Substitutions in a minibinder against Betabaculovirus ORF98 PTP-2

The target was ORF98 PTP-2 from Betabaculovirus, with the sequence: MYDATRINQDLFVGGFYGDVIAMRHFVRQNNVGCVVSLIDSDVAPIKRALYLPDGDHLHVHCEDDAKCGALADNLEMLFNYLWLKIHNEHKTVLIHCHAGVSRSATLAIYYIMRTNQIDYEQAFQYVYGKRAVHPSEHFVELLKGKCVYSYVDNKLVVRVE

The starting minibinder had the sequence: QKYPYGWPPEELKKLLKALGQTLDQAEKFGPEEIEYDPNSDFDFDFDPNNMDANYRQLDELQQRLEKLPPKAQDKIFKIIDKVLDQ

The two are predicted to dock like this:
């Protein structure tokens, strides 16, 4: 029905192809309490259809994957927003873009990297096992750049900023 | 049974009927006159052998919905919720 996949207890990743009624039905049926829209089109029809409180629907204007700097520029704010909604407010979040394979997947992977302190490849494989996502090369490089490797007690460990 | 492609046909048919009827009322009579009668003889198009045409109709109806004032949209969404929950 609506193109979305549950990634874990806290997150869905999905697309949006113009059917606001399918999206509204999905949000209602799955008790989604928060939505993050990473799209370059007008979010107003989606916001009207989903009817979430103002603070529970965040839109970042994200152009086409190949040239989208907005996701990189907002990545820390988006992480902090997800953390607030998931851990402080105990809400399930839907992250969506157009096809649900690059912009939204990138944010979901980053969230999993940060919250589990695992590198890009581990987080990608986890998400890919749920939904066949394909972040653009630019986003992959961005997320790999968030990983810092060091030795602690002769073991290689990763820290994700 | 999983729905591999959009709406199941029976759900799409119910959706097209309800959305078409409520849009027609909203456009002709305004947001205060929006009601849905599932037993109405409201005429609408649904071809079980042409799902692409049915989805094009859904897209057109949703564009009409977007043009309505927010109050009318809210009423229609709530009616559609009840139709889909049945």
């Amino acid at each position: 029905m609506y193109d979305a996949t549950r990634i874990n207890q806290d997150l869905f990743v999905g697309g949006f192809y113009g059917d606001v009624i399918a999206m509204r039905h999905f949000v209602r049926q799955n008790n989604v309490g928060c939505v993050v829209s990473l799209i370059d089109s007008d979010v107003a029809p989606i916001k009207r259809a989903l009817y979430l409180p103002d603070g529970d629907h965040l839109h970042v204007h994200c152009e086409d994957d190949a040239k989208c700097g907005a996701l990189a520029d907002n990545l820390e704010m988006l992480f902090n927003y997800l953390w607030l909604k998931i851990h402080n407010e105990h809400k399930t979040v839907l992250i969506h873009c157009h096809a649900g394979v690059s912009r939204s997947a990138t944010l979901a992977i980053y969230y999993i990297m940060r919250t589990n302190q695992i590198d890009y490849e581990q987080a990608f494989q986890y998400v890919y096992g749920k939904r066949a996502v394909h972040p653009s090369e630019h986003f992959v490089e961005l997320l790999k750049g968030k990983c810092v490797y060091s030795y602690v007690d002769n073991k290689l460990v990763v820290r994700v900023e | 049974q999983k729905y591999p492609y959009g709406w199941p046909p029976e759900e799409l048919k119910k959706l097209l009927k309800a959305l078409g009827q409520t849009l027609d009322q909203a456009e002709k009579f305004g947001p205060e006159e929006i009601e849905y009668d599932p037993n109405s003889d409201f005429d609408f198009d649904f071809d079980p052998n042409n799902m692409d045409a049915n989805y094009r109709q859904l897209d057109e109806l949703q564009q009409r919905l977007e043009k309505l004032p927010p109050k009318a949209q809210d009423k229609i969404f709530k009616i559609i919720d009840k139709v889909l929950d049945q």

All structures and outcomes described here were computed, and none was measured.

The first mutant, Leu15Glu/Leu19His, replaced two leucines in the binder's first helix, both resting against the target's Ile21. It came out far behind the starting design in the prediction and could not be placed reliably on the target. Polar side chains were probably poor partners for the hydrophobic isoleucine.

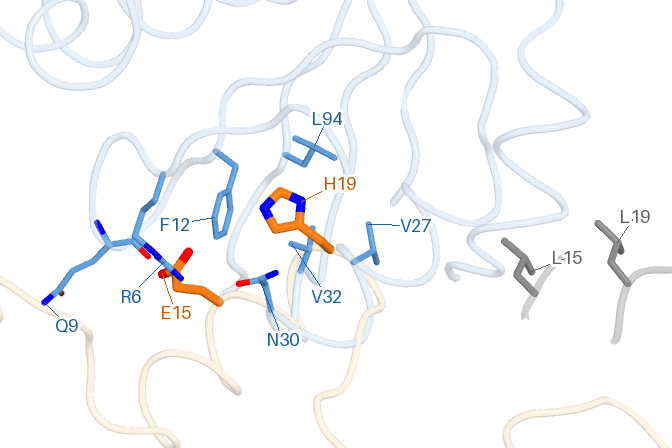
Leu15Glu/Leu19His with target residues including Phe12, Val27 and Val32, showing old side chains in gray, new ones in orange and the target's in blue. Dashes in these pictures mark polar contacts in a single prediction; the text counts only contacts that most of the models share.

Trp7Arg/Asp85Asn altered a loop tryptophan that lay against the target's Met1, Ile21 and Ala22 and hydrogen-bonded to Asp19, and an aspartate that paired with the target's Arg28 and bonded to Gln29. The mutant ranked far worse, with no dependable binding position. Losing either the broad ring or the negative charge could have been responsible.

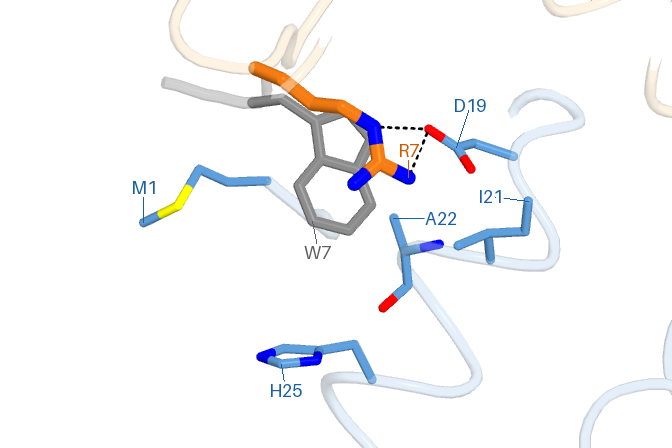
Trp7Arg beside the target's Met1, Asp19, Ile21 and Ala22.

In Glu66Asp/Phe77Ile, the original glutamate touched the target's Pro45, while the phenylalanine, in the third helix, lay against its Val20, Arg24 and Ala49. By the model, this mutant was much less likely to bind, and its placement was uncertain. Both replacements were smaller and may have fallen short of their partners.

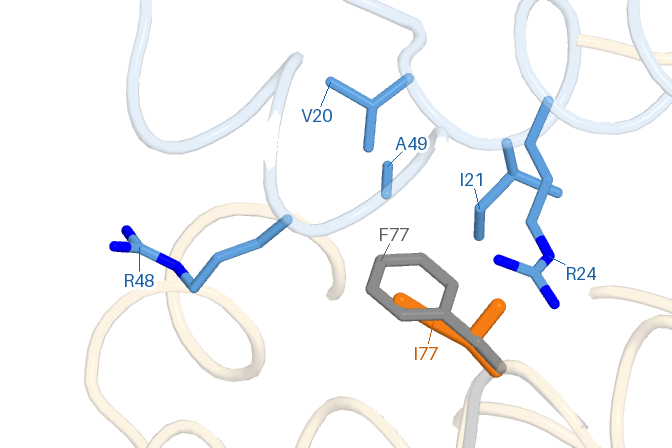
Phe77Ile beside the target's Val20, Arg24 and Ala49.

Gln73Glu/Asp74Ile/Phe77Met changed the same phenylalanine, a glutamine that bonded to and leaned on the target's Arg48, and an aspartate that grazed its Tyr51. The mutant ranked much worse. It docked differently, with Glu73 engaging the target's Arg24, His25 and Ile21, Ile74 touching Ile21, and Met77 meeting Ile21, Arg24 and Ala49. These contacts apparently did not compensate for the original fit.

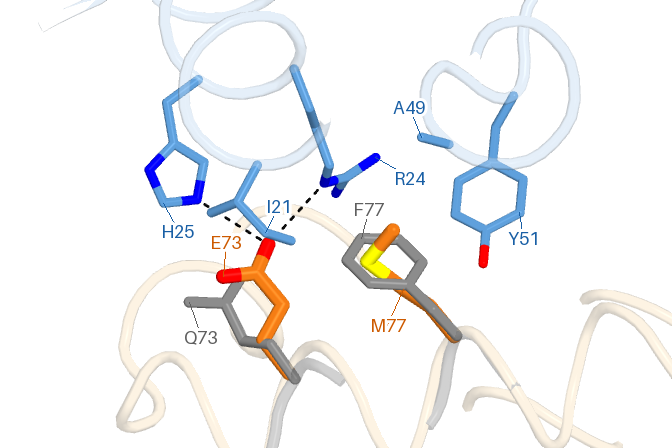
Gln73Glu and Phe77Met with the target's Ile21, Arg24, His25 and Ala49.

Gln62Asn/Leu84Ile/Asp85Glu involved Asp85, a leucine resting on the target's His25, and a second-helix glutamine that touched the target's Asp19 and Ile21 and hydrogen-bonded to Asp19 and the Val20 backbone. The set was predicted to impair binding. Ile84 still met His25 and the binder's Ile80 gained contact with Ile21, but Asn62 only brushed its neighbours, and Glu85 kept Arg28 while losing Gln29. The missing hydrogen bonds were a plausible cause.

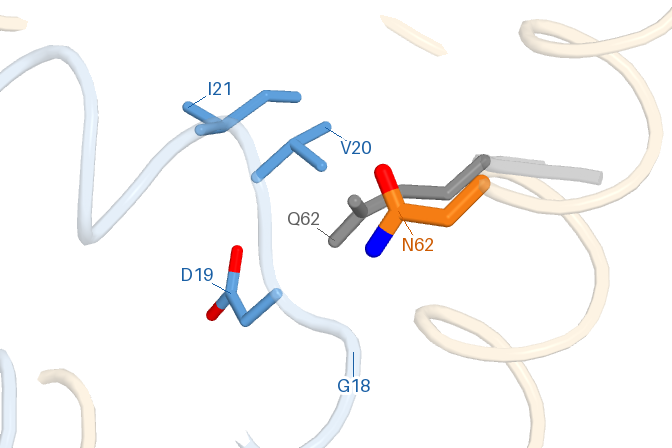
Gln62Asn beside the target's Gly18, Asp19, Val20 and Ile21.

Leu84Val changed only the leucine on the target's His25. It fell far behind in the prediction, and no reliable complex emerged. Valine is shorter and, being branched near the backbone, less suited to a helix, so both reach and helix stability may have suffered.

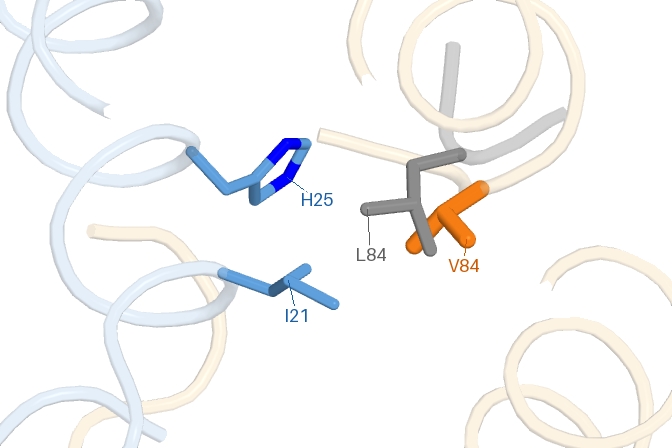
Leu84Val beside the target's Ile21 and His25.

Leu19Phe/Leu58Val/Leu84Gln replaced leucines that touched the target's Ile21, skimmed its Asp19 and rested on its His25, respectively. The mutant ranked far worse and had no convincing placement. Crowding at position 19 or polarity at 84 might explain this, but the effects could not be separated.

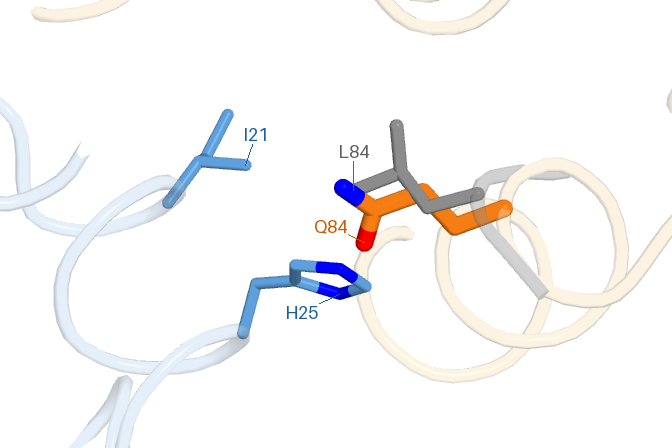
Leu84Gln beside the target's Ile21 and His25.

Trp7Met/Lys78Leu/Leu84Tyr exchanged the loop tryptophan, a lysine at the fringe of the target's Arg24, and the leucine on its His25. Binding became much less likely, by the model, which found no dependable arrangement. One possible reason was that methionine lacks tryptophan's flat face and hydrogen-bond donor.

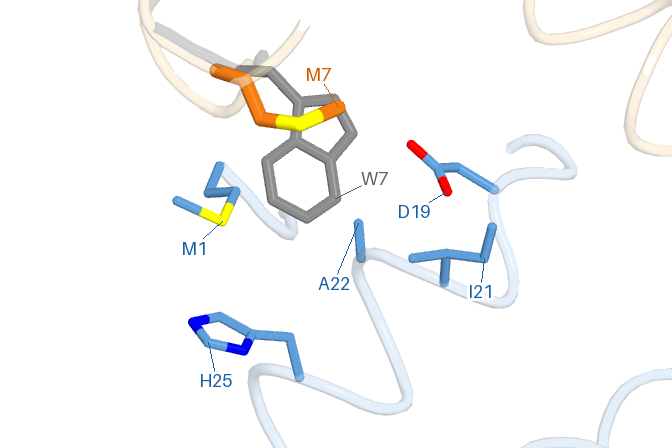
Trp7Met beside the target's Met1, Asp19, Ile21 and Ala22.

Asp81Glu lengthened a third-helix aspartate that formed salt bridges with the target's Arg24 and Arg28. This substitution alone was predicted to impair binding severely, leaving the binder's position uncertain. Since the charge was unchanged, the extra methylene probably upset the geometry around the arginines.

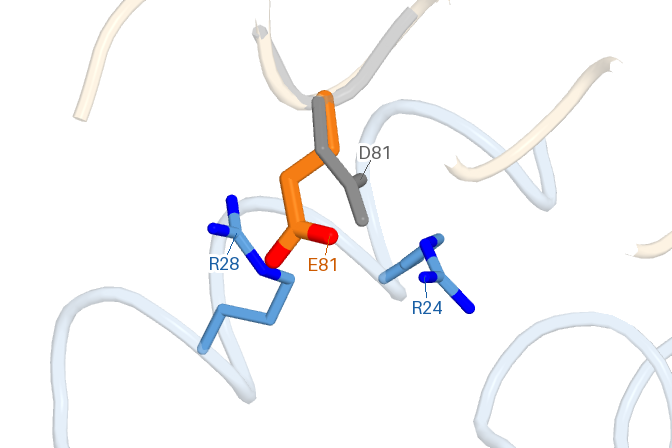
Asp81Glu beside the target's Arg24 and Arg28.

Glu66Tyr/Phe77Asp/Leu84Gln altered the residues on the target's Pro45, its Val20/Arg24/Ala49 patch and its His25. The mutant came out far behind in the prediction, without a trustworthy complex. A charge against valine and alanine would be costly, though the other substitutions may also have contributed.

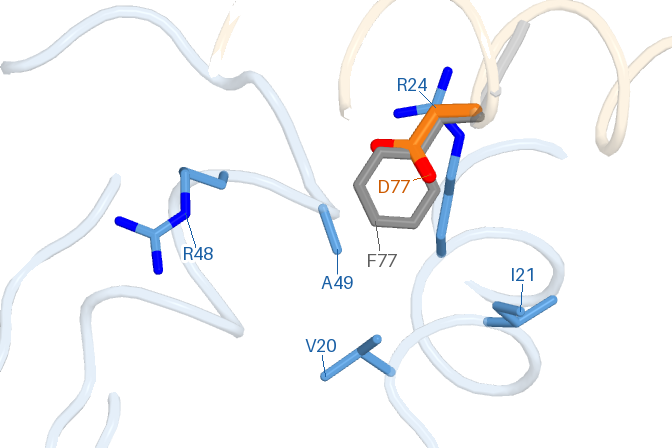
Phe77Asp beside the target's Val20, Arg24 and Ala49.

Lys2Pro changed a residue near the binder's N-terminus that had no lasting contact with the target. It ranked better than the starting sequence and became the working design. Pro2 made no steady contact either, so the interface did not explain the gain; proline may have stiffened the loop.

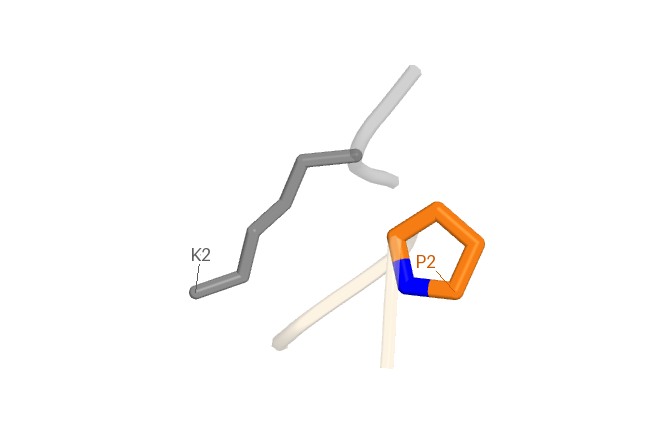
Lys2Pro, with no target residue close enough to be drawn.

Trp7Pro removed the ring that, in the working design, lay against the target's Met1, Ile21, Ala22 and His25 and bonded to Asp19. The mutant ranked far worse and could not be positioned with confidence. Proline could supply neither that surface nor the hydrogen bond, and may also have bent the loop.

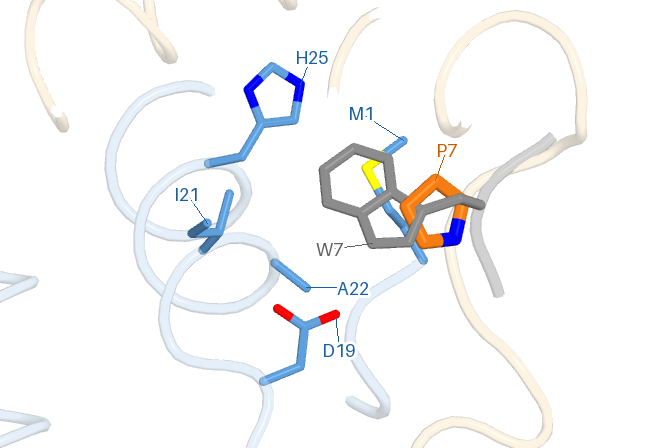
Trp7Pro beside the target's Met1, Asp19, Ile21, Ala22 and His25.

Gln1His/Leu15Trp replaced the terminal glutamine, which had no steady partner, and a leucine on the target's Ile21. By the model, binding was far less likely, and no clear docking position emerged. Tryptophan may have been too bulky for the leucine's space.

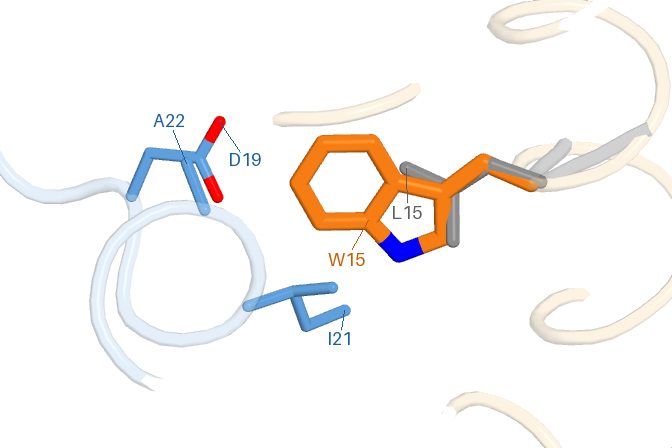
Leu15Trp beside the target's Asp19, Ile21 and Ala22.

Leu58Tyr/Phe77Tyr changed a second-helix leucine that skimmed the target's Asp19 and the phenylalanine then touching its Val20, Ile21, Arg24 and Ala49. The pair was predicted to improve binding and became the working design. Tyr58 hydrogen-bonded to Asp19 and lay against it and Ile21, while Tyr77 kept Arg24 and Ala49. The binder's Leu15 left Ile21, Gln62 lost its bond to Asp19, and Gln73 stopped leaning on Arg48. A hydroxyl able to reach the carboxylate plausibly outweighed these losses, although neither tyrosine was tested alone.

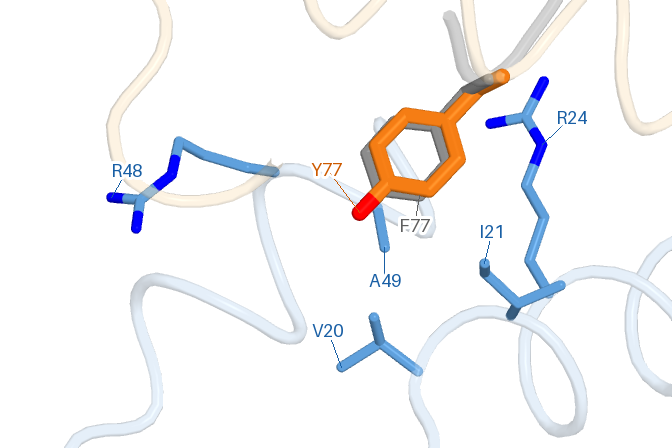
Phe77Tyr beside the target's Val20, Ile21, Arg24 and Ala49.

Gln1Asn/Pro4Lys/Glu66Gln altered a glutamine that now grazed the target's Tyr17, a proline without a steady partner, and the glutamate on its Pro45. This mutant came out ahead in the prediction and was carried forward. Asn1 had no lasting contact, Lys4 lay against Tyr17, and Gln66 stayed on Pro45. The binder's Gln73 again leaned on Arg48, and Tyr77 reached Val20. Lysine's long chain suits an aromatic face and may have helped, but the credit could not be divided.

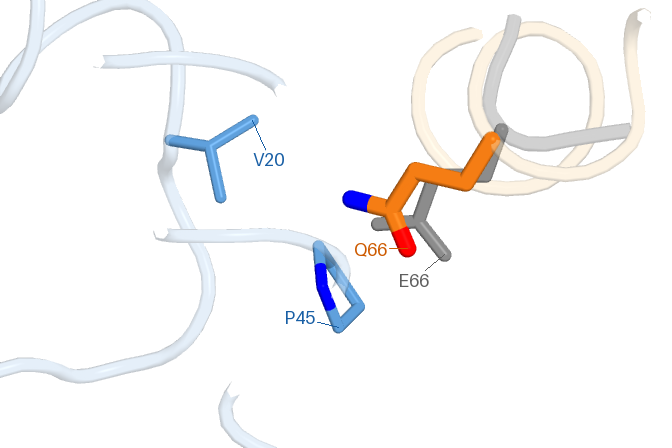
Glu66Gln beside the target's Val20 and Pro45.

Lys4Asn/Tyr58Leu replaced the lysine on the target's Tyr17 and the tyrosine bonded to its Asp19. The mutant ranked worse than the working design. Asn4 had no steady partner and Leu58 only brushed Asp19, although the binder's Leu15 returned to Ile21. The result suggested that at least one of the lost interactions mattered.

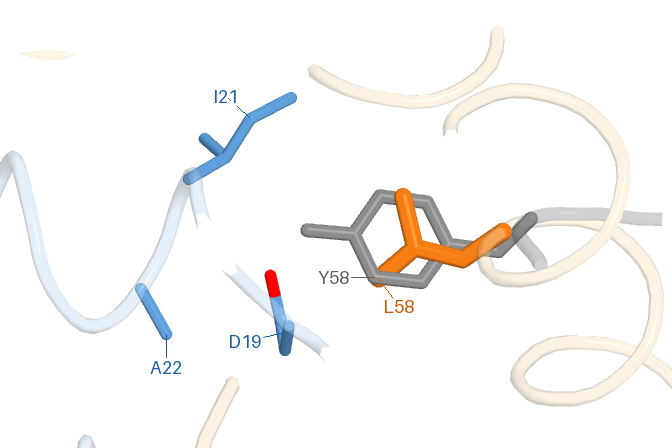
Tyr58Leu beside the target's Asp19, Ile21 and Ala22.

Tyr5Leu/Asp81Glu changed a loop tyrosine whose backbone bonded to that of the target's Met1, and the aspartate bridging its Arg24 and Arg28. The mutant was much less likely to bind, by the model. Leu5 touched the target's Asp3 instead. Glu81 still paired with both arginines, but the binder's Asp85 lost Arg28, suggesting that the longer acid disturbed its neighbour. The loop change may have added to the cost.

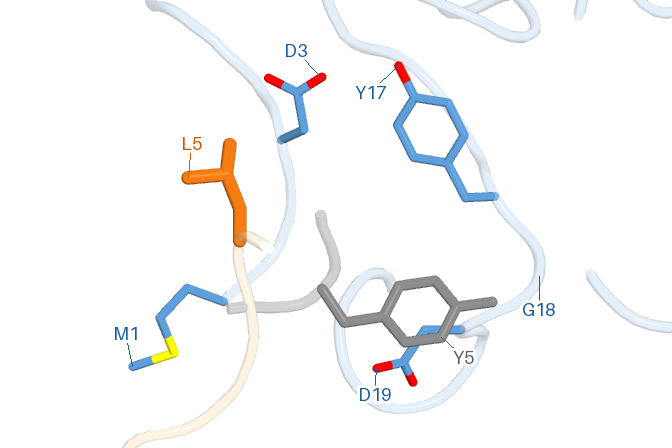
Tyr5Leu beside the target's Met1, Asp3 and Tyr17.

Leu84Phe enlarged the side chain on the target's His25. It came out behind in the prediction. Phe84 still touched the histidine, but the adjacent Asp85 lost its salt bridge to the target's Arg28, perhaps because the ring shifted the end of the helix.

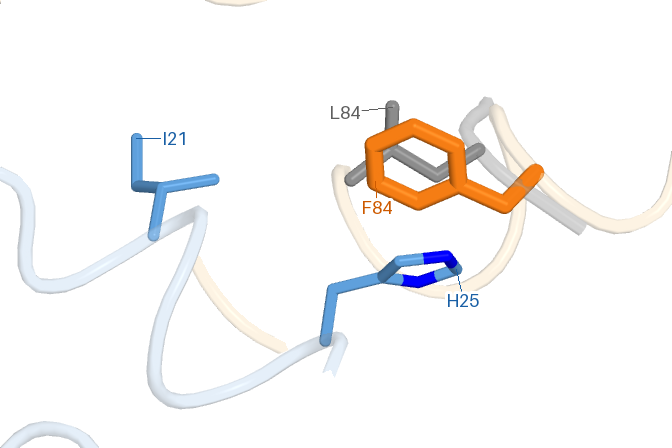
Leu84Phe beside the target's Ile21 and His25.

The best design overall carried Gln1Asn/Lys2Pro/Pro4Lys/Leu58Tyr/Glu66Gln/Phe77Tyr. It ranked far better than the starting design and had a confidently predicted interface.

Its sequence was: NPYKYGWPPEELKKLLKALGQTLDQAEKFGPEEIEYDPNSDFDFDFDPNNMDANYRQYDELQQRLQKLPPKAQDKIYKIIDKVLDQ

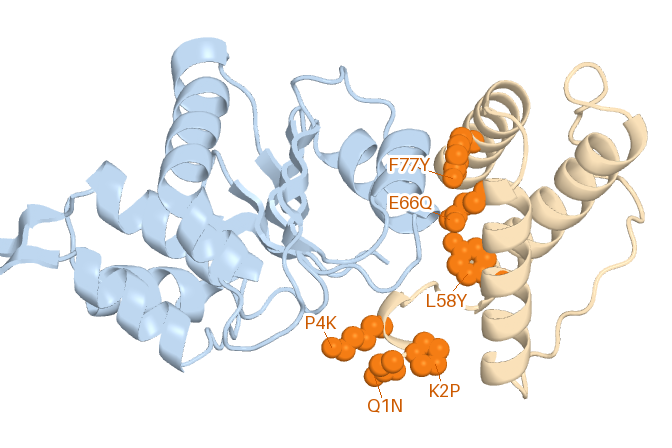
The final complex, with the target in pale blue, the binder in pale orange and the side chains that differ from the start as orange spheres.

The predictions favored a binder that surrounded the target's Ile21 with nonpolar surface and offered hydrogen bonds to nearby Asp19. On the binder, Trp7 did both, Leu19 and Gln62 touched Ile21, Gln62 bonded to the Val20 backbone, and Tyr58 bonded to Asp19. In the loop, Lys4 lay on the target's Tyr17, and the backbone at positions 5 and 6 paired with its Met1. An aromatic ring at 77 suited the target's Val20, Ile21, Arg24 and Ala49, with Gln66 covering its Pro45 and the binder's Pro70 and Gln73 meeting its Arg48. The target's Arg24 and Arg28 were best served by aspartates at 81 and 85, and its His25 by leucine at 84.

The clearest things to avoid, each tested alone, were proline at binder position 7, glutamate at 81, and valine or phenylalanine at 84. Mutants with combined substitutions also argued, less firmly, against polar or bulky residues at 15 and 19, a shorter side chain at 62, and a nonaromatic one at 77. At these positions the predictions appeared to favor an exact length and shape as well as the appropriate charge or hydrophobicity.